Biochemist: The target is an ArsR/SmtB family transcription factor from Hyphomicrobiales, or possibly one domain of it: MANETSPTPKQDVDGAVAIFTALADPARLRLLVHMARGEAAVSDLAVATGGRLTTVSARLRVLLSARLVARRRDGRSVLYRLADAHVLMLVSNALDHARETRRP

The starting antibody Fv, with VH and VL each numbered sequentially, is: VH: DVQLVESGGGLVQPGGSRKLSCAASGFTFSDYDMHWVRQAPEKGLEWVAYITYKGDMKYYADTVKGRFTISRDNPKNTLFLQMTSLRSEDTAMYYCARSGSGAPIPGSGMGVWGAGTTVTVSS VL: DIQLTQSPASLAVSLGQRVTISCRASESVYKYLDENLQWYQQKPGQPPKLLIYAASTLASGVPARFSGSGSGTDFSLNIHPVEEDDIAMYFCQQHNFESSTFGGGTKLEIK

Computed backbone of the complex, before any changes:
């Protein structure tokens, strides 16, 4: 870039803020960590986290709206997964950094 | 049935080119990351390339970087490997493989494999 | 790249016995919140079949006599009890998007 680099568009900054806002909740973050090992139904996530189905569903709606998760129909079930590899990298990098400031 | 079928192998001279195809059926192709893995005669397995389900990230083994290109056509349920500047050490059975879990989980391994197609590079 | 060293290269055991196959990585395979270490079985003339992923998770349809363990750099595949159907090559593998490496393989035979 000669004289002027392409600045980060305002829409990209706003989008990133929405992502970080959705991540700024321990319960939602724990759901993402669980899905780092594979897709899951709401009932599976409720069992794994000890949460109520309605509460887990509400958290998943927030994550879906922020495009941190995606869903697909598998017969009568709806399965949730991380939206893409970038979400996995983002979550894992944040947790790895937090661990580095605490031994282990 | 979940199935992957490779095609496009055959005999090719050193320095030549070849494009392999992998036809997927029995599952939603666009939900899964894909791999190419090869196995030379009497040798072990060697990973070749990886492409994410959207096709937005692609990765290659050092041995093929710059010479091979992985791509996918999600509407046609097809994975490709374009090979150029082929060498005798590229002679192998080439497998396409699907991730074990839906994207984007790297640690899920390769849960579905095709039967392979043979590429022979002979001078 | 991460190098994976398998041992032994081959072994022969009696039916019903326990087999342990080792896979050592040149550096940790823990990344993206999990151990990125897989085990595959390959019979002659067939493609590989996934047995274990994420170091210890059994793949769908794989018998419970297969198990995986380990973390960081040292991993094991255990088969107990060994059955005749287990005659095959076994490979470990790591994958983290940017790179993937297979071990050299272990040939299992039944006496």
């Amino acid at each position: 870039m000669a004289n002027e680099t392409s600045p980060t568009p305002k829409q990209d900054v706003d989008g990133a803020v929405a992502i970080f806002t959705a991540l700024a909740d321990p319960a939602r973050l724990r759901l993402l960590v669980h899905m780092a090992r594979g897709e899951a139904a709401v009932s599976d996530l409720a069992v794994a986290t000890g949460g109520r189905l309605t509460t887990v569903s509400a958290r998943l709606r927030v994550l879906l709206s922020a495009r941190l998760v995606a869903r697909r129909r598998d017969g009568r079930s709806v399965l949730y997964r991380l939206a893409d590899a970038h979400v996995l990298m983002l979550v894992s990098n944040a947790l790895d950094h937090a661990r580095e400031t605490r031994r282990p | 049935d979940v199935q992957l079928v490779e095609s496009g192998g055959g005999l090719v001279q050193p320095g030549g080119s070849r494009k392999l195809s992998c036809a997927a059926s029995g599952f939603t192709f666009s939900d899964y990351d894909m791999h190419w893995v090869r196995q030379a005669p009497e040798k072990g397995l060697e990973w070749v390339a990886y492409i994410t389900y959207k096709g937005d990230m692609k990765y290659y083994a050092d041995t093929v970087k710059g010479r091979f290109t992985i791509s996918r056509d999600n509407p046609k349920n097809t994975l490709f490997l374009q090979m150029t500047s082929l060498r005798s050490e590229d002679t192998a059975m080439y497998y396409c493989a699907r991730s074990g879990s839906g994207a984007p989980i790297p640690g899920s391994g390769m849960g579905v494999w095709g039967a392979g197609t043979t590429v022979t590079v002979s001078s | 790249d991460i190098q994976l060293t398998q041992s032994p290269a081959s072994l022969a055991v009696s039916l019903g016995q326990r087999v342990t196959i080792s896979c050592r990585a040149s550096e940790s395979v823990y990344k993206y919140l999990d151990e990125n270490l897989q085990w595959y079985q390959q019979k002659p003339g067939q493609p590989p079949k996934l047995l274990i992923y994420a170091a210890s998770t059994l793949a769908s349809g794989v018998p419970a006599r297969f198990s995986g363990s380990g973390s960081g750099t040292d991993f094991s595949l255990n088969i107990h009890p060994v059955e005749e159907d287990d005659i095959a090559m076994y490979f470990c593998q790591q994958h983290n998007f940017e790179s993937s490496t297979f071990g050299g393989g272990t040939k299992l035979e039944i006496k």

Structural biologist: Every structure and every effect on binding here is a computational prediction rather than a measurement.

Biochemist: The first variant pairs VL Y30→G with VL F97→L. Y30, in CDR-L1, has no consistent target contact, while F97, in CDR-L3, lies against the target's A85, L88 and M89. What happens?

Structural biologist: It scores far below the starting design, which remains the baseline. No reliable pose emerges. Leucine may cover that hydrophobic patch less well, or glycine may loosen CDR-L1, but the two effects can't be separated.

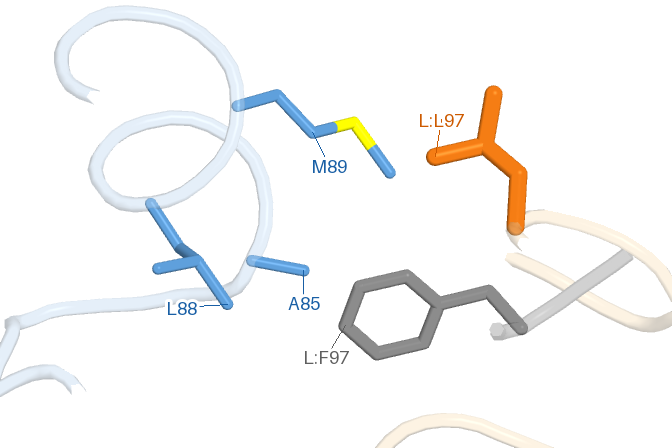
VL F97→L, overlaid on the starting pose near target A85, L88 and M89, with the old side chain gray, the new one orange and target residues blue. These views use one predicted model apiece and draw its polar contacts as dashes; the text follows the consensus of the predictions, so the two can differ.

Biochemist: VL Y32, in CDR-L1, also rests on target L88 and M89. What does Y32→E do?

Structural biologist: It is predicted to diminish binding sharply, and the complex can't be placed with confidence. A carboxylate is probably a poor substitute for an aromatic ring on this nonpolar stretch of helix.

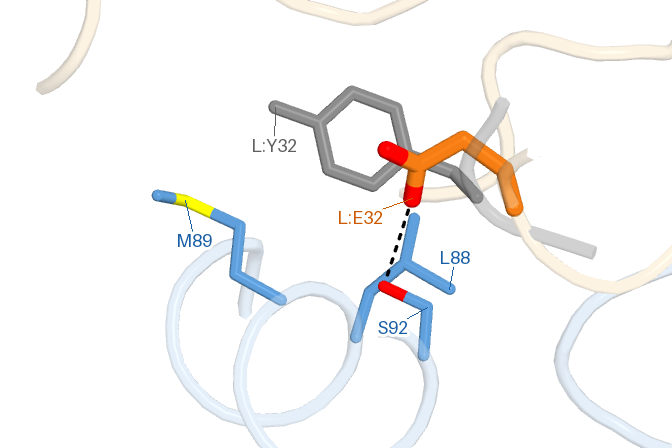
VL Y32→E beside target L88, M89 and S92.

Biochemist: What about VH G102→R with VL D34→M? G102, in CDR-H3, only grazes target E39, and D34, in CDR-L1, forms a salt bridge with target R37.

Structural biologist: This is a better predicted binder and becomes the baseline. VH R102 makes a salt bridge with E39 and lies against target R72, despite the nearby positive charges of R72 and R81. VL M34 gives up the salt bridge but packs on R37. The new charge pair and the packing could each help, so neither mutation gets sole credit.

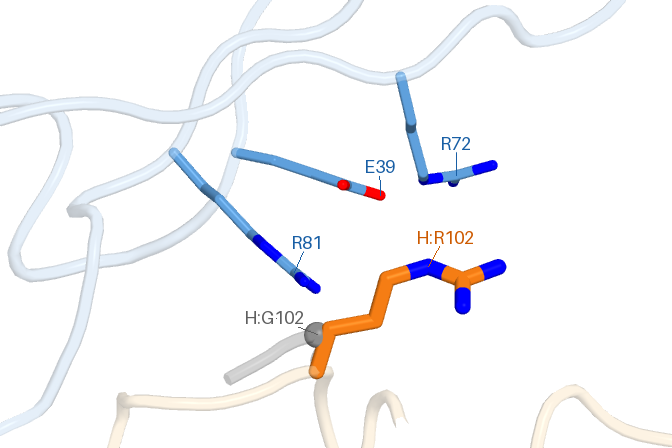
VH G102→R among target E39, R72 and R81.

Biochemist: VH G100, in CDR-H3, makes no lasting contact with the target. How does G100→E fare?

Structural biologist: It is predicted to be neutral, so the baseline keeps glycine. The glutamate finds no steady partner either, which probably explains why its charge matters so little.

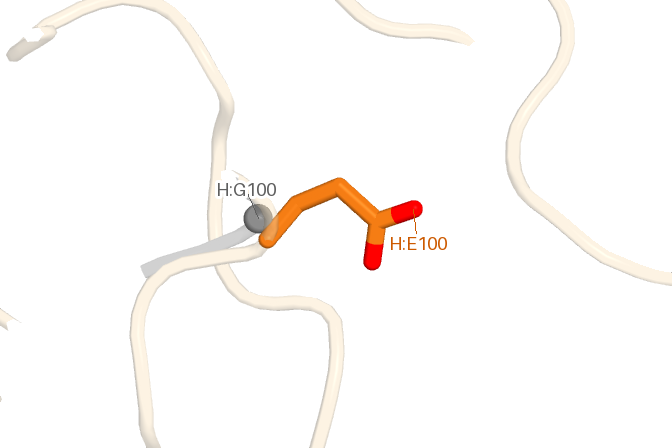
VH G100→E, with no target residue close enough to draw.

Biochemist: And VL L33→A? This CDR-L1 leucine packs against target V33, A36, S92 and L95, and its backbone hydrogen-bonds to R37.

Structural biologist: The variant is predicted to bind more weakly. The backbone bond survives, but the side-chain packing disappears. VL Y32 picks up target S92, and VH R102 sits farther from target R81. Alanine is probably too short to fill the space between those helical residues.

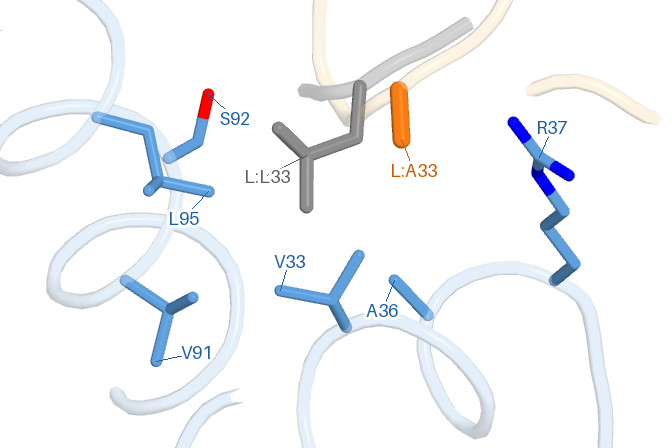
VL L33→A with target V33, A36, R37, V91, S92 and L95.

Biochemist: In CDR-H1, VH D31 has a salt bridge to target R81. What comes of D31→L?

Structural biologist: It scores below the baseline. Leucine is similar in size but uncharged, and merely brushes R81, so the lost charge pairing is the likely cost.

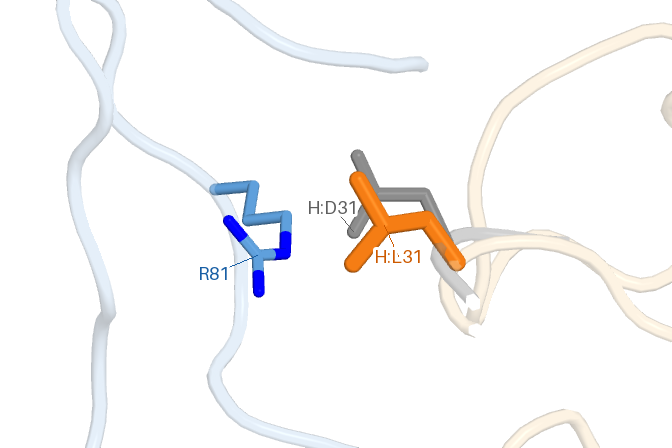
VH D31→L next to target R81.

Biochemist: Suppose VL Y32, the ring on target L88 and M89, is changed with Y32→M.

Structural biologist: That is predicted to be strongly deleterious. Methionine keeps L88 but loses M89, and neighboring VL L33 loses target A36. Around target R81, VH A103 gains a backbone hydrogen bond while VH R102 moves away. Hydrophobicity alone seems insufficient at position 32, and the ring's shape may matter.

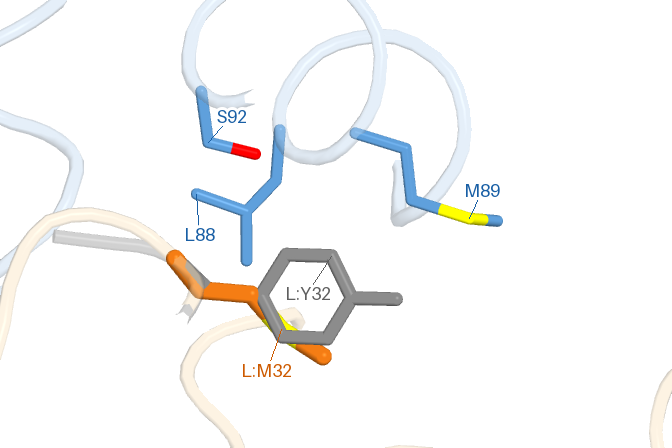
VL Y32→M facing target L88, M89 and S92.

Biochemist: And VL Y32→G, which removes the side chain lying on L88 and M89 altogether?

Structural biologist: It is a poorer predicted binder, though the drop is smaller than with glutamate or methionine. Glycine hardly reaches target L88 and S92. VL K31 now touches target M89 and VH A103 bonds to target R81, but VH M57 loses M89, VL L33 loses A36 and VL F97 loses A85. The ring may organize the surrounding packing, although the contacts don't explain why glycine costs less than methionine.

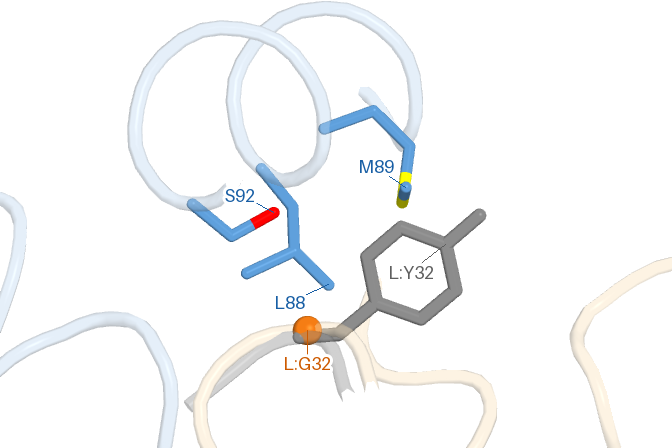
VL Y32→G near target L88, M89 and S92.

Biochemist: VH R102 pairs with target E39, packs on R72 and sits close to R81. How does R102→K compare?

Structural biologist: Lysine is predicted to diminish binding. It loses the salt bridge and the packing, yet stays near the like charge of R72. Arginine's longer reach and flat guanidinium group probably suit this spot better, since that group can both pair with a carboxylate and stack on another arginine.

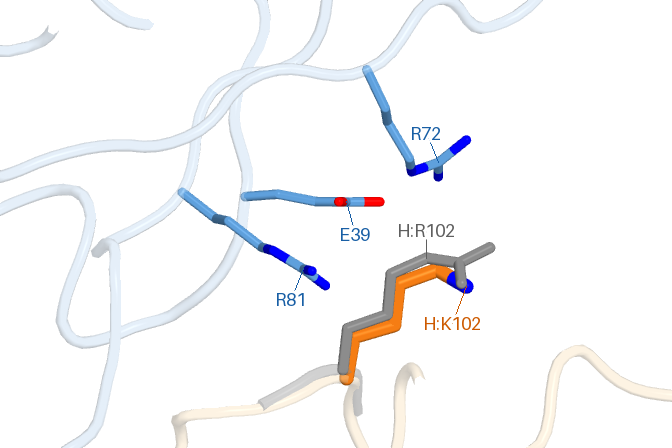
VH R102→K with target E39, R72 and R81.

Biochemist: VH I105, in CDR-H3, lies on target A36, R37 and G38, where a helix runs into a loop. What about I105→V?

Structural biologist: It is predicted to boost binding, and valine joins the baseline. V105 packs only on R37, so the contacts don't account for the gain. Perhaps the smaller branched side chain lets CDR-H3 settle more comfortably.

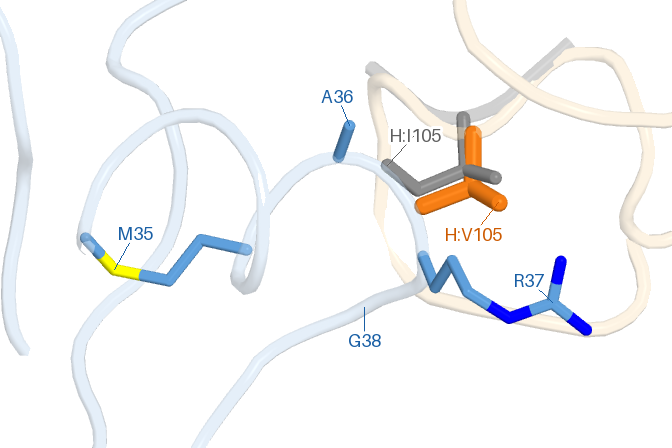
VH I105→V alongside target M35, A36, R37 and G38.

Biochemist: Take VL Y32→D together with VL A54→G. Y32 covers target L88 and M89, and A54, in CDR-L2, just skims target R37.

Structural biologist: The pair scores far below the baseline. Aspartate keeps L88 and hydrogen-bonds to target S92, but loses M89. G54 has no stable contact, and VH A103 again bonds to target R81. Losing the ring is the likelier cause, given the other replacements of Y32, though A54→G may contribute.

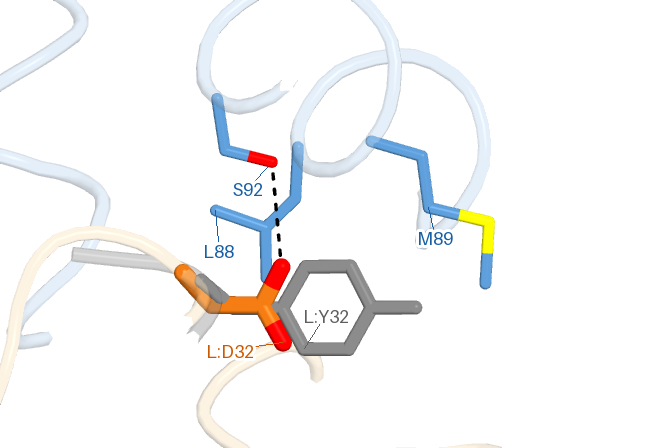
VL Y32→D by target L88, M89 and S92.

Biochemist: How about VH Y59→S with VH R102→K? Y59, in CDR-H2, makes glancing contact with target M89, and R102 has its salt bridge to E39 and its packing on R72.

Structural biologist: This variant is predicted to bind more weakly. Serine has no steady hold on the target, and lysine touches E39 without a salt bridge while staying near R72's charge. R102→K was unfavorable alone on the previous baseline, so it could explain the drop, leaving the role of Y59 unclear.

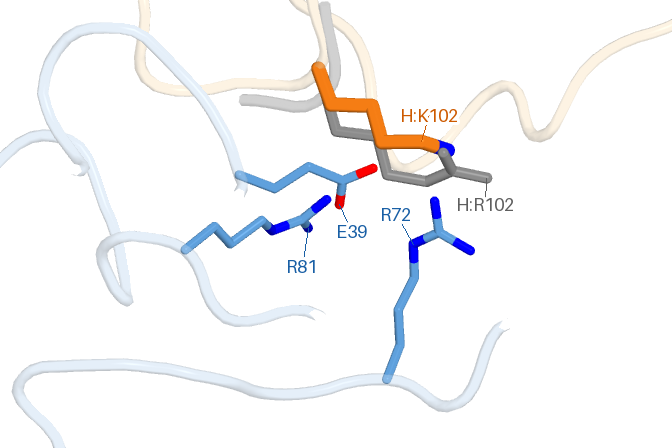
VH R102→K in the pair with VH Y59→S, shown near target E39, R72 and R81.

Biochemist: Within CDR-H3, what do VH R102→F and VH P104→A do together? R102 engages target E39 and R72, and P104 sits on target L82, D84 and A85.

Structural biologist: They make a much poorer predicted binder. Phenylalanine packs on E39, R72 and R81 but can't form a salt bridge, and alanine retains only D84. The lost charge pair, the reduced packing and a loop no longer stiffened by that proline could all contribute.

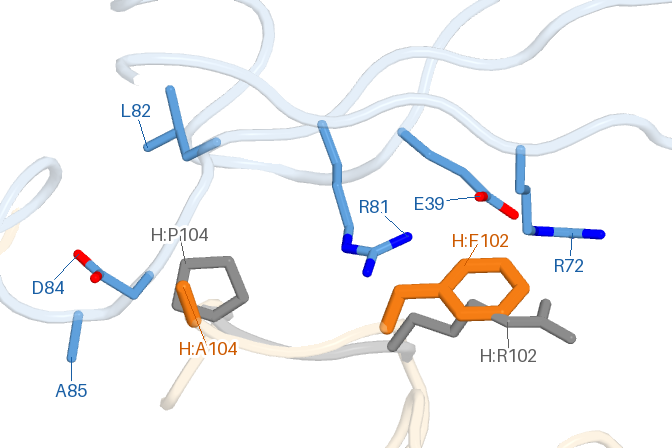
VH R102→F and VH P104→A with target E39, R72, R81, L82, D84 and A85.

Biochemist: VH M57, in CDR-H2, rests on target M89, and VL Y32 on both L88 and M89. What about M57→Q plus Y32→E?

Structural biologist: The combination is predicted to be highly deleterious and yields no trustworthy pose. Both mutations make the cover over a nonpolar patch more polar. Y32→E alone had a similar effect on the starting design, so this says little about M57→Q.

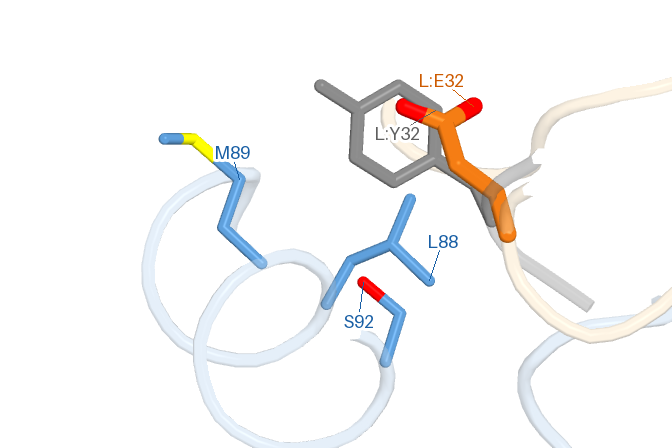
VL Y32→E in the pair with VH M57→Q, shown near target L88, M89 and S92.

Biochemist: Consider VH Y53→F with VH R102→K. Y53, in CDR-H2, hydrogen-bonds to the backbone of target A83 and packs on D84, while R102 pairs with E39 and lies on R72.

Structural biologist: Predicted binding is essentially unchanged, and the baseline stays. Phenylalanine keeps D84 but loses the hydrogen bond. Lysine, still without a salt bridge, now packs on E39, R72 and R81, close to both positive charges. VH K54 gains packing on D84, and VH D56 a hydrogen bond to target H86. These gains may offset the usual cost of lysine, and the tyrosine hydroxyl looks dispensable.

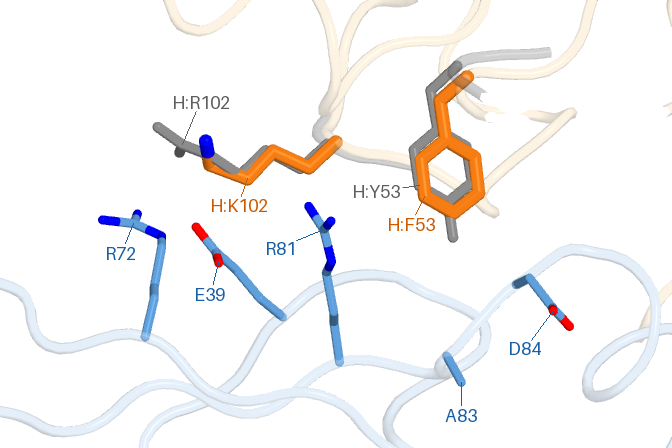
VH Y53→F and VH R102→K with target E39, R72, R81, A83 and D84.

Biochemist: And VH Y53→D alone, replacing the ring that touches target D84 and bonds to A83?

Structural biologist: It is predicted to be beneficial and becomes the baseline. Aspartate gives up both contacts and only grazes target R81. VH K54 gains packing on D84, and VH A103 a backbone hydrogen bond to R81. Removing the ring may let the loops settle closer, and a negative charge may suit R81's surroundings. The A103 bond also appears in variants that score poorly, so it is unlikely to be the whole explanation.

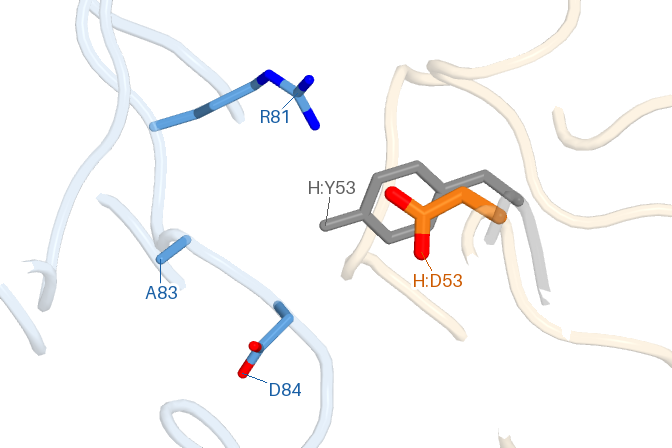
VH Y53→D near target R81, A83 and D84.

Biochemist: Which design comes out best overall?

Structural biologist: The one carrying VH Y53→D, G102→R and I105→V with VL D34→M. It is predicted to bind far more tightly than the start, with a confidently modelled interface: VH: DVQLVESGGGLVQPGGSRKLSCAASGFTFSDYDMHWVRQAPEKGLEWVAYITDKGDMKYYADTVKGRFTISRDNPKNTLFLQMTSLRSEDTAMYYCARSGSRAPVPGSGMGVWGAGTTVTVSS VL: DIQLTQSPASLAVSLGQRVTISCRASESVYKYLMENLQWYQQKPGQPPKLLIYAASTLASGVPARFSGSGSGTDFSLNIHPVEEDDIAMYFCQQHNFESSTFGGGTKLEIK

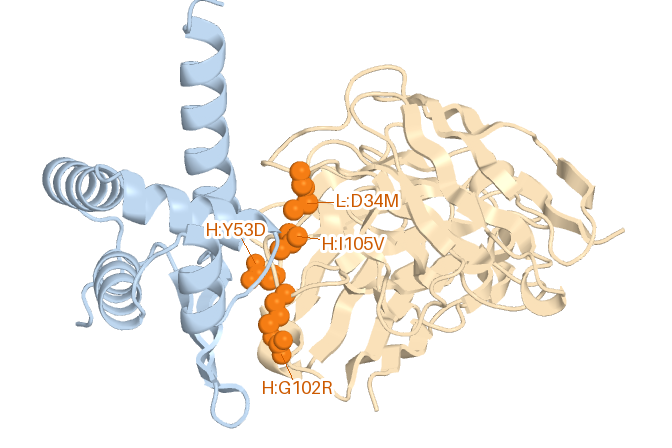
The whole final complex, with the target pale blue, the binder pale orange and side chains that differ from the start as orange spheres.

Biochemist: So what does this target want from a binder?

Structural biologist: The predictions favor nonpolar cover for its helical face. That means tyrosine at VL 32 over target L88 and M89, and leucine at VL 33 against V33, A36, S92 and L95. VL F97 and VH M57, P104 and P106 extend that cover, though none is varied alone. At target R37, VH 105 does better with valine than isoleucine, and VL M34 packs alongside it.

On the neighboring strands and loops, they favor matched charges: aspartate at VH 31 for target R81, and arginine at VH 102 for E39. VH K54 pairs with target D84 and VH D56 hydrogen-bonds to H86, although neither is varied. At VH 53, a small acidic residue is preferred to tyrosine despite making little contact.

The changes to avoid are replacing VL Y32, shrinking VL L33, removing the charge at VH 31 and assuming that lysine can stand in for VH R102.